A nanobody against a Solanaceae ubiquitin-like domain-containing protein

The starting design is a 126-residue nanobody that lays CDR2 and the adjoining framework along the strands of its target, a ubiquitin-like domain-containing protein from Solanaceae, while CDR3 rests against the end of a helix. All structures here are computed, and each effect reflects a prediction model's assessment of the interface rather than a measurement.

The target sequence is: MAGGPRIRIKVESPTSKFYTEVRGNSTVKELMKIIIKVWGDEYMSVYHKSTKMKSDQPLSAYHIKDGSIVKIKIFAEPPDEPPQRPTWTRQPLASGHST

The starting binder is: EVQLVESGGGLVQPGGSLRLSCAASGRTSSINDMAWFRQAPGQEREFVAGIDVREDIFLYADSVRGRFTNSRDNSKNTLYLQMNSLRAEDTAVYYCAATTNPYNTHFMRPSSYDYWGQGTLVTVSS

Numbering runs sequentially along each chain, without an antibody scheme. Binder Phe58 and Tyr60 pair through their backbones with target Glu21 and Tyr19, and binder Asp56 forms salt bridges with target Arg6 and Arg23. Binder Ile57, Leu59, Phe107 and Met108 cover a hydrophobic patch made of target Phe18, Ile34 and Val38. On the helix, target Lys37 forms salt bridges with binder Asp33 and Asp52 and backbone hydrogen bonds with binder His106 and Phe107. Each candidate is built from, and compared with, the best design so far, called the parent sequence.

For the His106Pro variant, predicted binding to the target deteriorates sharply. The histidine makes a backbone hydrogen bond with target Lys37, whereas the variant cannot be placed reliably. Proline lacks an amide hydrogen and restricts the backbone, so it plausibly disturbs how CDR3 meets the helix.

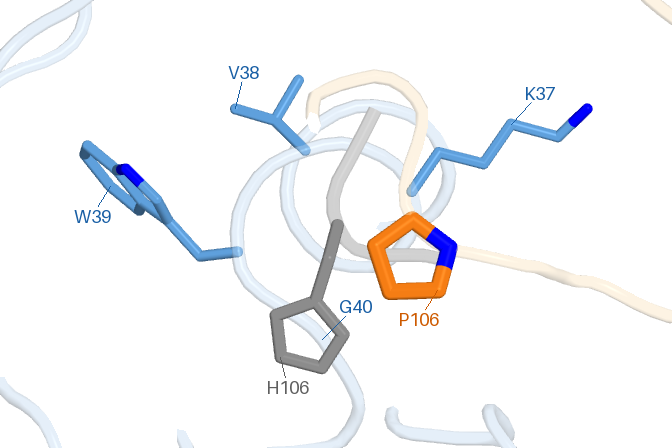
His106Pro is shown with the old side chain in gray, the new one in orange, and target Lys37, Val38, Trp39 and Gly40 in blue. The close-ups each come from a single predicted structure, whose polar contacts are dashed; the text follows the consensus of the predictions, so the two can differ.

The takeaway for Asn32Gln/Asp33Glu is that modelled binding deteriorates. Binder Asn32 only grazes target Lys37 while Asp33 forms a salt bridge with it, and neither replacement holds a contact. Binder Asp52 also stops packing against that lysine. Since glutamate keeps the charge, the acid's reach may matter, although the two substitutions are not separated.

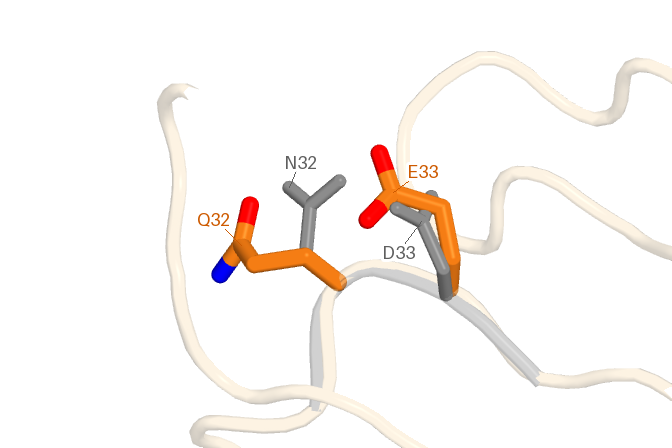
Asn32Gln/Asp33Glu is shown with the old binder laid onto the new pose and no target residue near enough to draw.

The Leu59Tyr variant is expected to gain affinity for the target. Tyrosine keeps leucine's contacts with target Phe18 and Val38 and adds target Ile34, while binder Met108 now also reaches target Phe18. The larger ring seems to fill the hydrophobic space between strand and helix more completely. This candidate becomes the parent sequence.

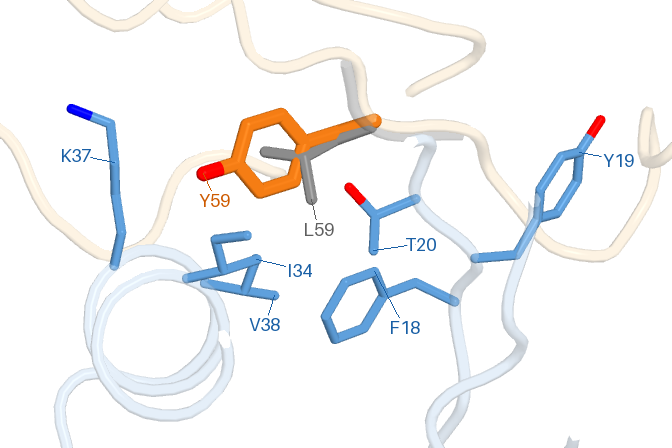
Leu59Tyr is shown among target residues including Phe18, Ile34 and Val38.

Asp33Trp/Asp52Trp/His106Val is flagged for a large predicted loss of affinity. No dependable pose emerges. Both acids that pair with target Lys37 become bulky neutral rings, a likely cause, but the valine could also disturb the bonds that binder His106 makes to the backbone of target Lys37 and Trp39.

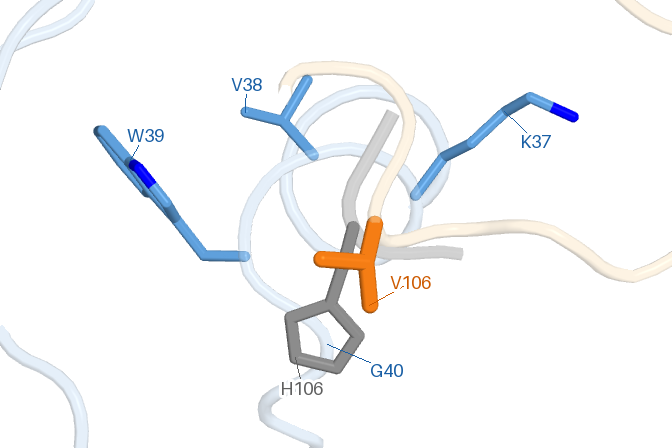
His106Val is laid onto the earlier pose beside target Lys37, Val38, Trp39 and Gly40.

When Asn101Asp/Thr105Gln/His106Arg is introduced into the parent sequence, computed binding improves. Where threonine only brushes target Ile36 and Lys37, glutamine packs against target Ile36 and Gly40 and hydrogen-bonds to the backbone of target Gly40 and Asp41. Binder Arg106 keeps the histidine's bonds, and position 101 has no stable contact before or after. The contacts point to the glutamine, though this candidate does not isolate it. All three substitutions are carried forward.

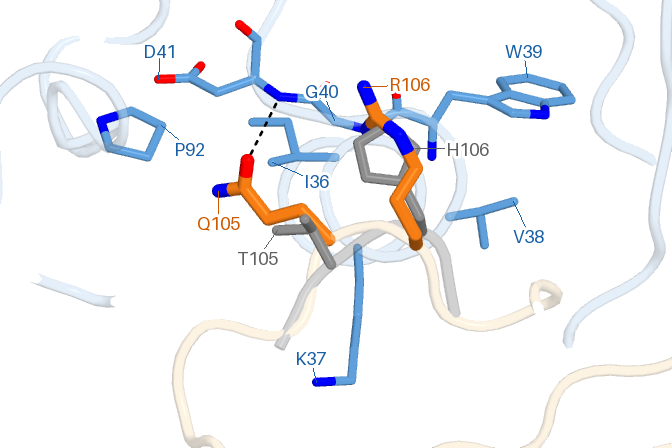
Thr105Gln and His106Arg are shown near target Ile36 through Asp41 and Pro92, with the old binder laid onto the new pose.

For the Tyr103Ser variant, binding is predicted to weaken. The tyrosine makes only glancing contact with target His97, and serine makes no lasting contact. So small a difference hardly explains the result; perhaps the ring helps shape CDR3.

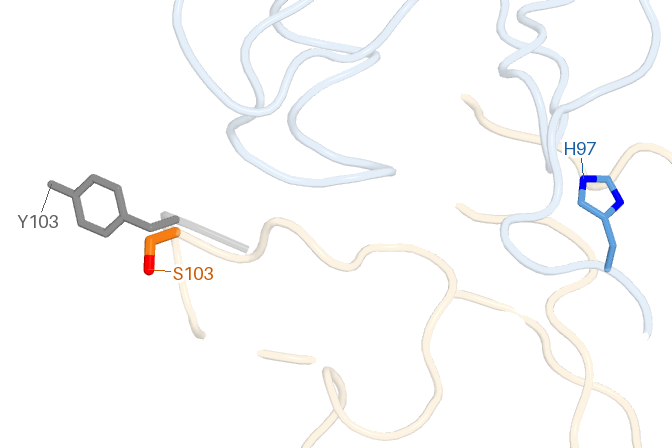
Tyr103Ser is shown with target His97.

With Asp33Leu/Asp56Ser/Tyr59Phe, the upshot is much poorer predicted binding. The model finds no convincing placement. The substitutions remove acids that pair with target Lys37 and Arg6, along with the hydroxyl of the ring lying on the hydrophobic patch. The lost charges are the likelier explanation, but phenylalanine cannot be judged separately.

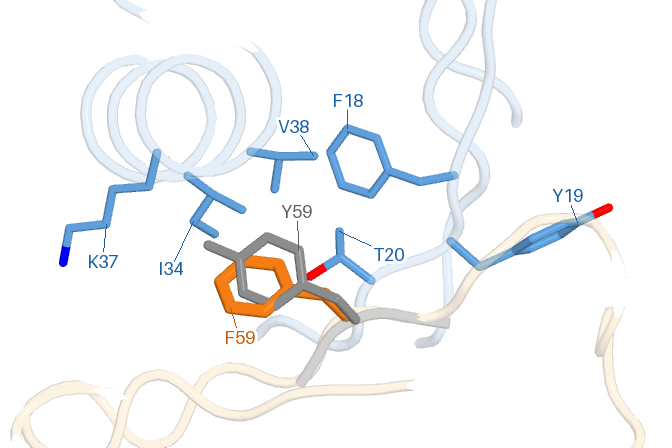
Tyr59Phe is shown with nearby target residues including Phe18, Ile34 and Val38.

The Phe58Trp/Phe107Trp variant is expected to lose much of its affinity. In the parent sequence, Phe58 lies against target Arg6 and Phe107 against target Lys37 and Val38, and both make backbone hydrogen bonds to the target. The variant's pose is uncertain, so one can only infer that tryptophan is too bulky at one or both sites.

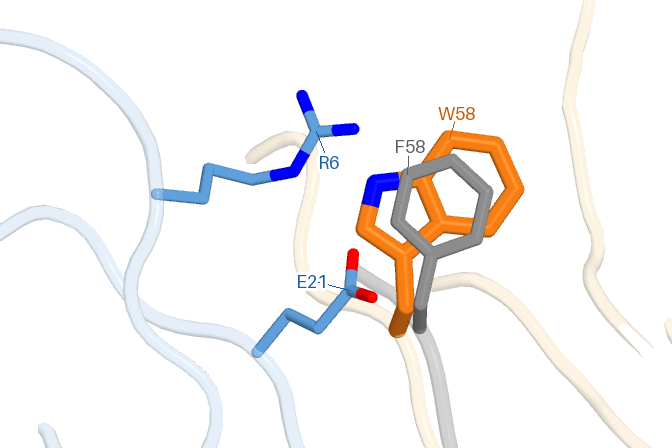
Phe58Trp is shown beside target Arg6 and Glu21.

The flag on Tyr59Leu/Tyr103Asp/Gln105Thr is a predicted loss of affinity. Leucine gives up target Ile34, and aspartate loses the faint contact with target His97. Threonine retains the backbone bond with target Gly40 but lacks glutamine's packing and its bond to target Asp41. Two of these substitutions restore starting residues, so the decline fits the earlier gains, though their shares are unknown.

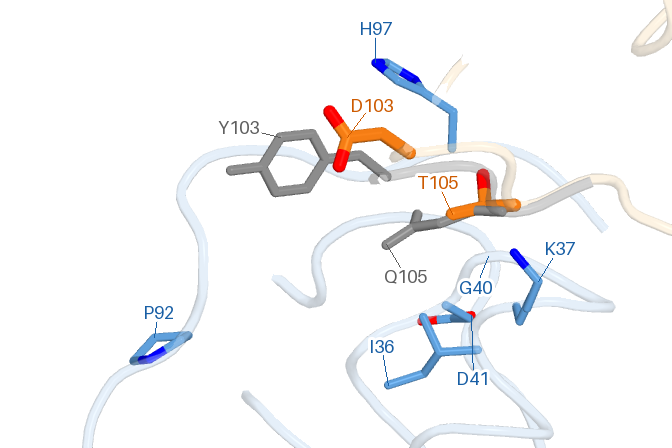
Gln105Thr and Tyr103Asp are shown with target Ile36, Lys37, Gly40, Asp41, Pro92 and His97.

When Asp52Tyr enters the parent sequence, modelled binding is greatly weakened. The aspartate both packs against target Lys37 and pairs with its charge, and with tyrosine the complex has no trustworthy arrangement. This single substitution shows that position 52 matters in its own right, probably through lost charge, added bulk or both.

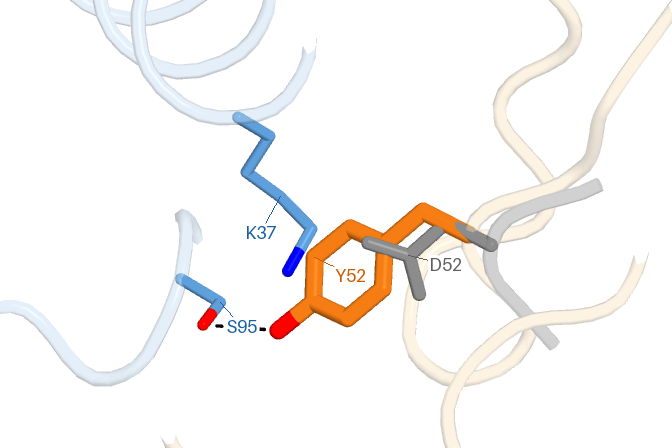
Asp52Tyr is shown with target Lys37 and Ser95.

For the Asn32Lys/Ile57Lys/Arg106Lys variant, computed binding falls steeply. The pose is unresolved, but the old contacts suggest reasons. Binder Ile57 rests on hydrophobic target Ile34, a poor partner for a charge, and lysine at 32 could repel target Lys37. Binder Arg106 bonds to the target backbone, and the effect of its conservative replacement is unknown.

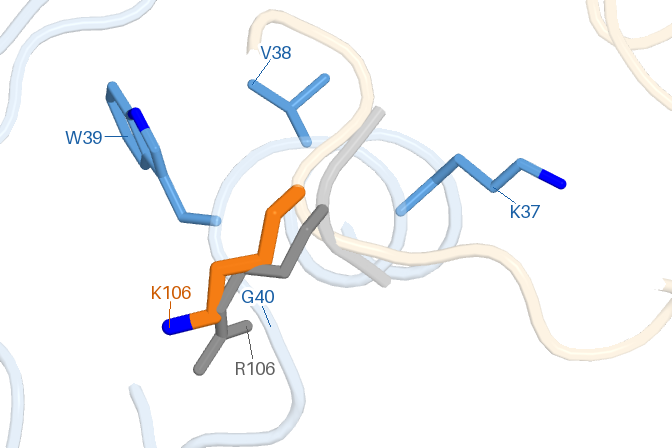
Arg106Lys is shown beside target Lys37, Val38, Trp39 and Gly40.

The takeaway for Ser112Gly/Tyr113Trp is that predicted binding improves. Neither position holds a contact with the target before or after, so the contacts do not explain the gain. An effect on the conformation of CDR3 is possible. Both substitutions join the parent sequence.

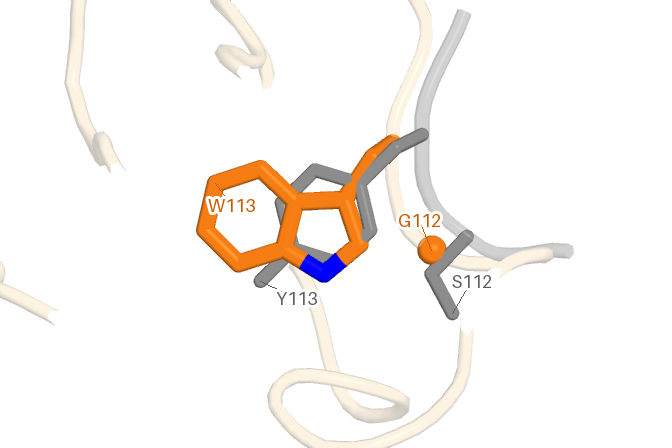
Ser112Gly/Tyr113Trp is shown with no target residue close enough to draw.

The Asp52Arg/Tyr59Glu variant is predicted to lose a great deal of affinity. It cannot be positioned with confidence. Arginine puts a positive charge where aspartate pairs with target Lys37, and glutamate puts a negative one where tyrosine covers target Phe18, Ile34 and Val38. Either mismatch might suffice.

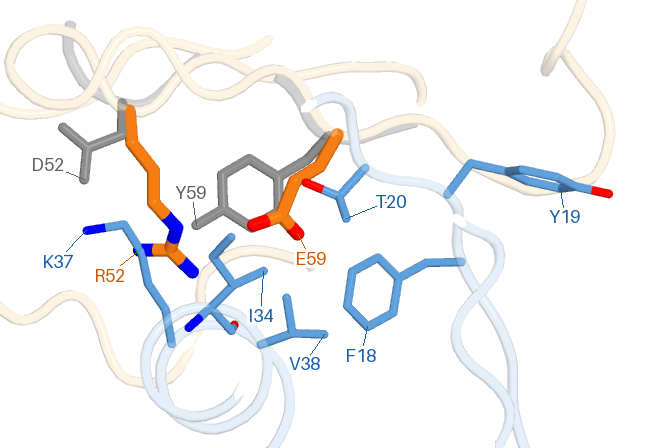
Asp52Arg/Tyr59Glu is laid onto the earlier pose near target Phe18, Ile34, Lys37 and Val38.

Ile57Leu/Gln105Thr is flagged for a large computed drop in affinity. Leucine still touches target Ile34. Threonine, however, packs only against target Gly40, giving up glutamine's contacts with target Ile36 and Asp41, and binder Arg106 loses its backbone bond with target Lys37. This again suggests that glutamine secures the loop, though the altered branching at 57 may contribute.

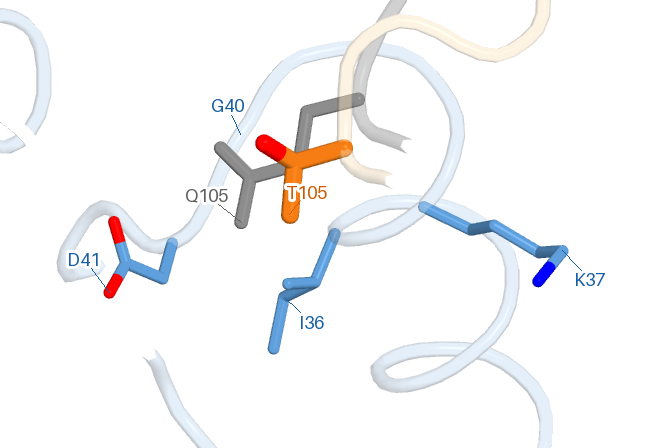
Gln105Thr is shown with target Ile36, Lys37, Gly40 and Asp41.

When Asn104Leu/Phe107Asp is introduced, expected binding is severely weakened. No credible pose remains. Binder Asn104 only skims target Lys37, whereas Phe107 packs against that lysine and target Val38. Trading the ring for a short acid beside a nonpolar surface seems the more probable cause.

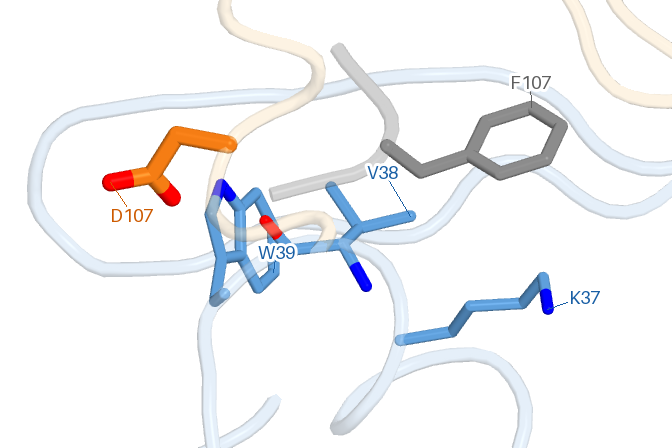
Phe107Asp is laid onto the earlier pose beside target Lys37, Val38 and Trp39.

For the Asn32Leu/Phe107Met variant, modelled binding deteriorates greatly. Leucine loses a marginal contact with target Lys37. Methionine makes backbone bonds with target Lys37 and Val38 but no longer packs against the valine. The binder shifts: its Gln105 leaves target Ile36 and its Glu55 approaches the like charge of target Glu30. New contacts from binder Tyr60 to target Tyr19 and Glu21 evidently do not compensate. The ring at 107 may help set the binder's orientation.

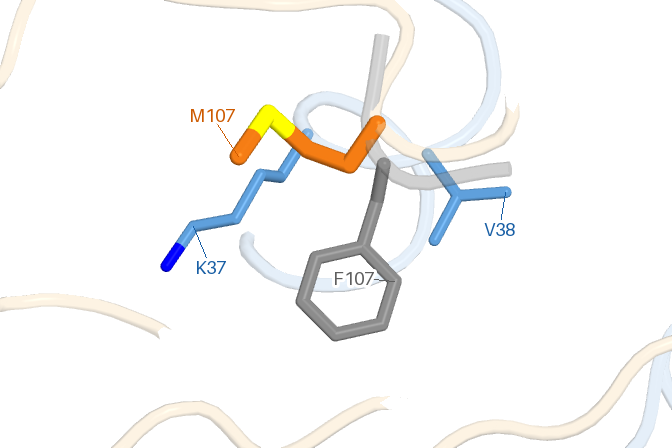
Phe107Met is shown with target Lys37 and Val38.

With Tyr59Met, the upshot is far weaker predicted binding. Methionine reaches target Phe18 and Ile34 but loses target Val38, and binder Asp56 loses its backbone hydrogen bond to target Arg6. Leucine and methionine each miss a different part of the patch, which suggests that the broad tyrosine ring is favored because it spans the whole.

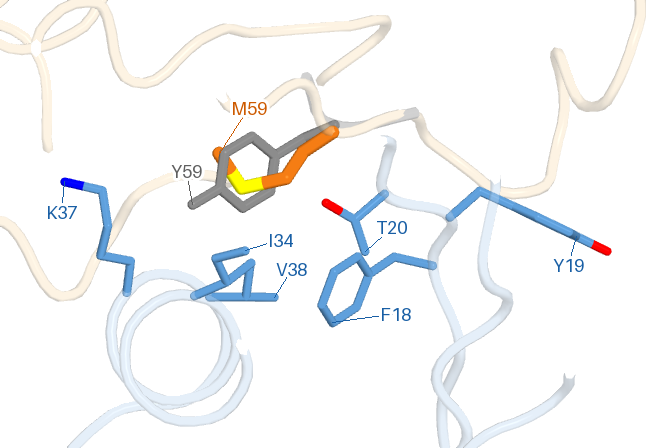
Tyr59Met is shown among target residues including Phe18, Ile34 and Val38.

The Asp33Gly/Phe58Tyr variant is expected to suffer a large loss of affinity. Tyrosine reproduces phenylalanine's contacts with target Arg6, Thr20 and Glu21, while glycine forfeits the salt bridge with target Lys37. Binder Arg65 also comes away from target Tyr19. The missing acid is the natural suspect, although it is not tested alone.

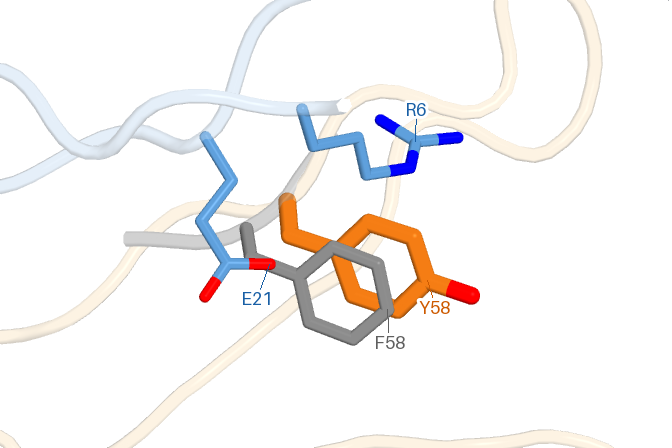
Phe58Tyr is shown beside target Arg6 and Glu21.

The flag on Asp33Thr/Tyr59Arg is a steep predicted fall in affinity. The model settles on no reliable complex. Threonine cannot form the salt bridge with target Lys37, and arginine brings a charge to the hydrophobic patch that tyrosine covers, so both plausibly contribute.

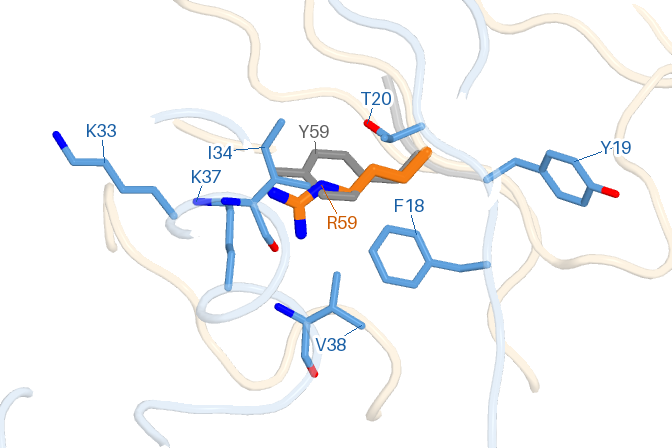
Tyr59Arg is laid onto the earlier pose near target Phe18, Lys33, Ile34, Lys37 and Val38.

The best design overall carries Leu59Tyr/Asn101Asp/Thr105Gln/His106Arg/Ser112Gly/Tyr113Trp. It is predicted to bind far better than the starting design, and its interface is modelled with confidence.

Its sequence is: EVQLVESGGGLVQPGGSLRLSCAASGRTSSINDMAWFRQAPGQEREFVAGIDVREDIFYYADSVRGRFTNSRDNSKNTLYLQMNSLRAEDTAVYYCAATTDPYNQRFMRPSGWDYWGQGTLVTVSS

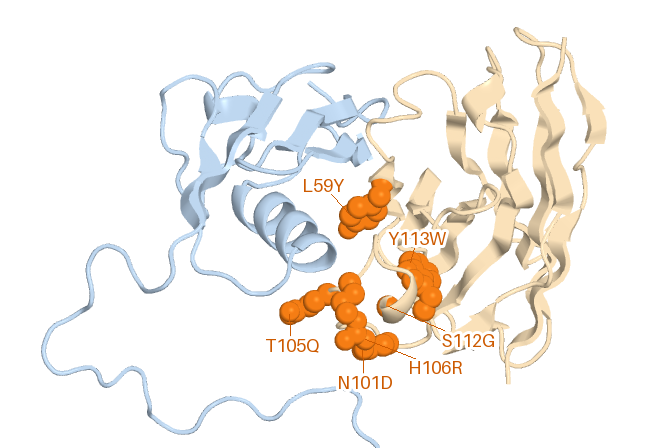
The whole final complex is shown with the target in pale blue, the binder in pale orange and the side chains that differ from the start as orange spheres.

The predictions favor a binder that meets target Lys37 with short acids at positions 33 and 52, the evidence being most direct for 52. They favor covering target Phe18, Ile34 and Val38 with tyrosine at 59, supported by the binder's nonpolar Ile57, Phe107 and Met108. Along the strands, the best design retains backbone pairing through its Phe58 and Tyr60, with its Asp56 and Asp62 facing target Arg6 and Lys17. At the end of the helix, the preferred CDR3 has a long polar glutamine at 105 and a residue at 106, such as arginine, that preserves the backbone bond to target Lys37. Binder Tyr103 and the Gly112 and Trp113 pair are also favored, for reasons the contacts leave open.

The predictions argue against proline at binder position 106, a bulky neutral ring at 52 and side chains at 59 that cover only part of the patch. On the less direct evidence of combined substitutions, they also discourage replacing binder Asp33 or Phe107, shortening binder Gln105, or placing a charge against the target's hydrophobic patch.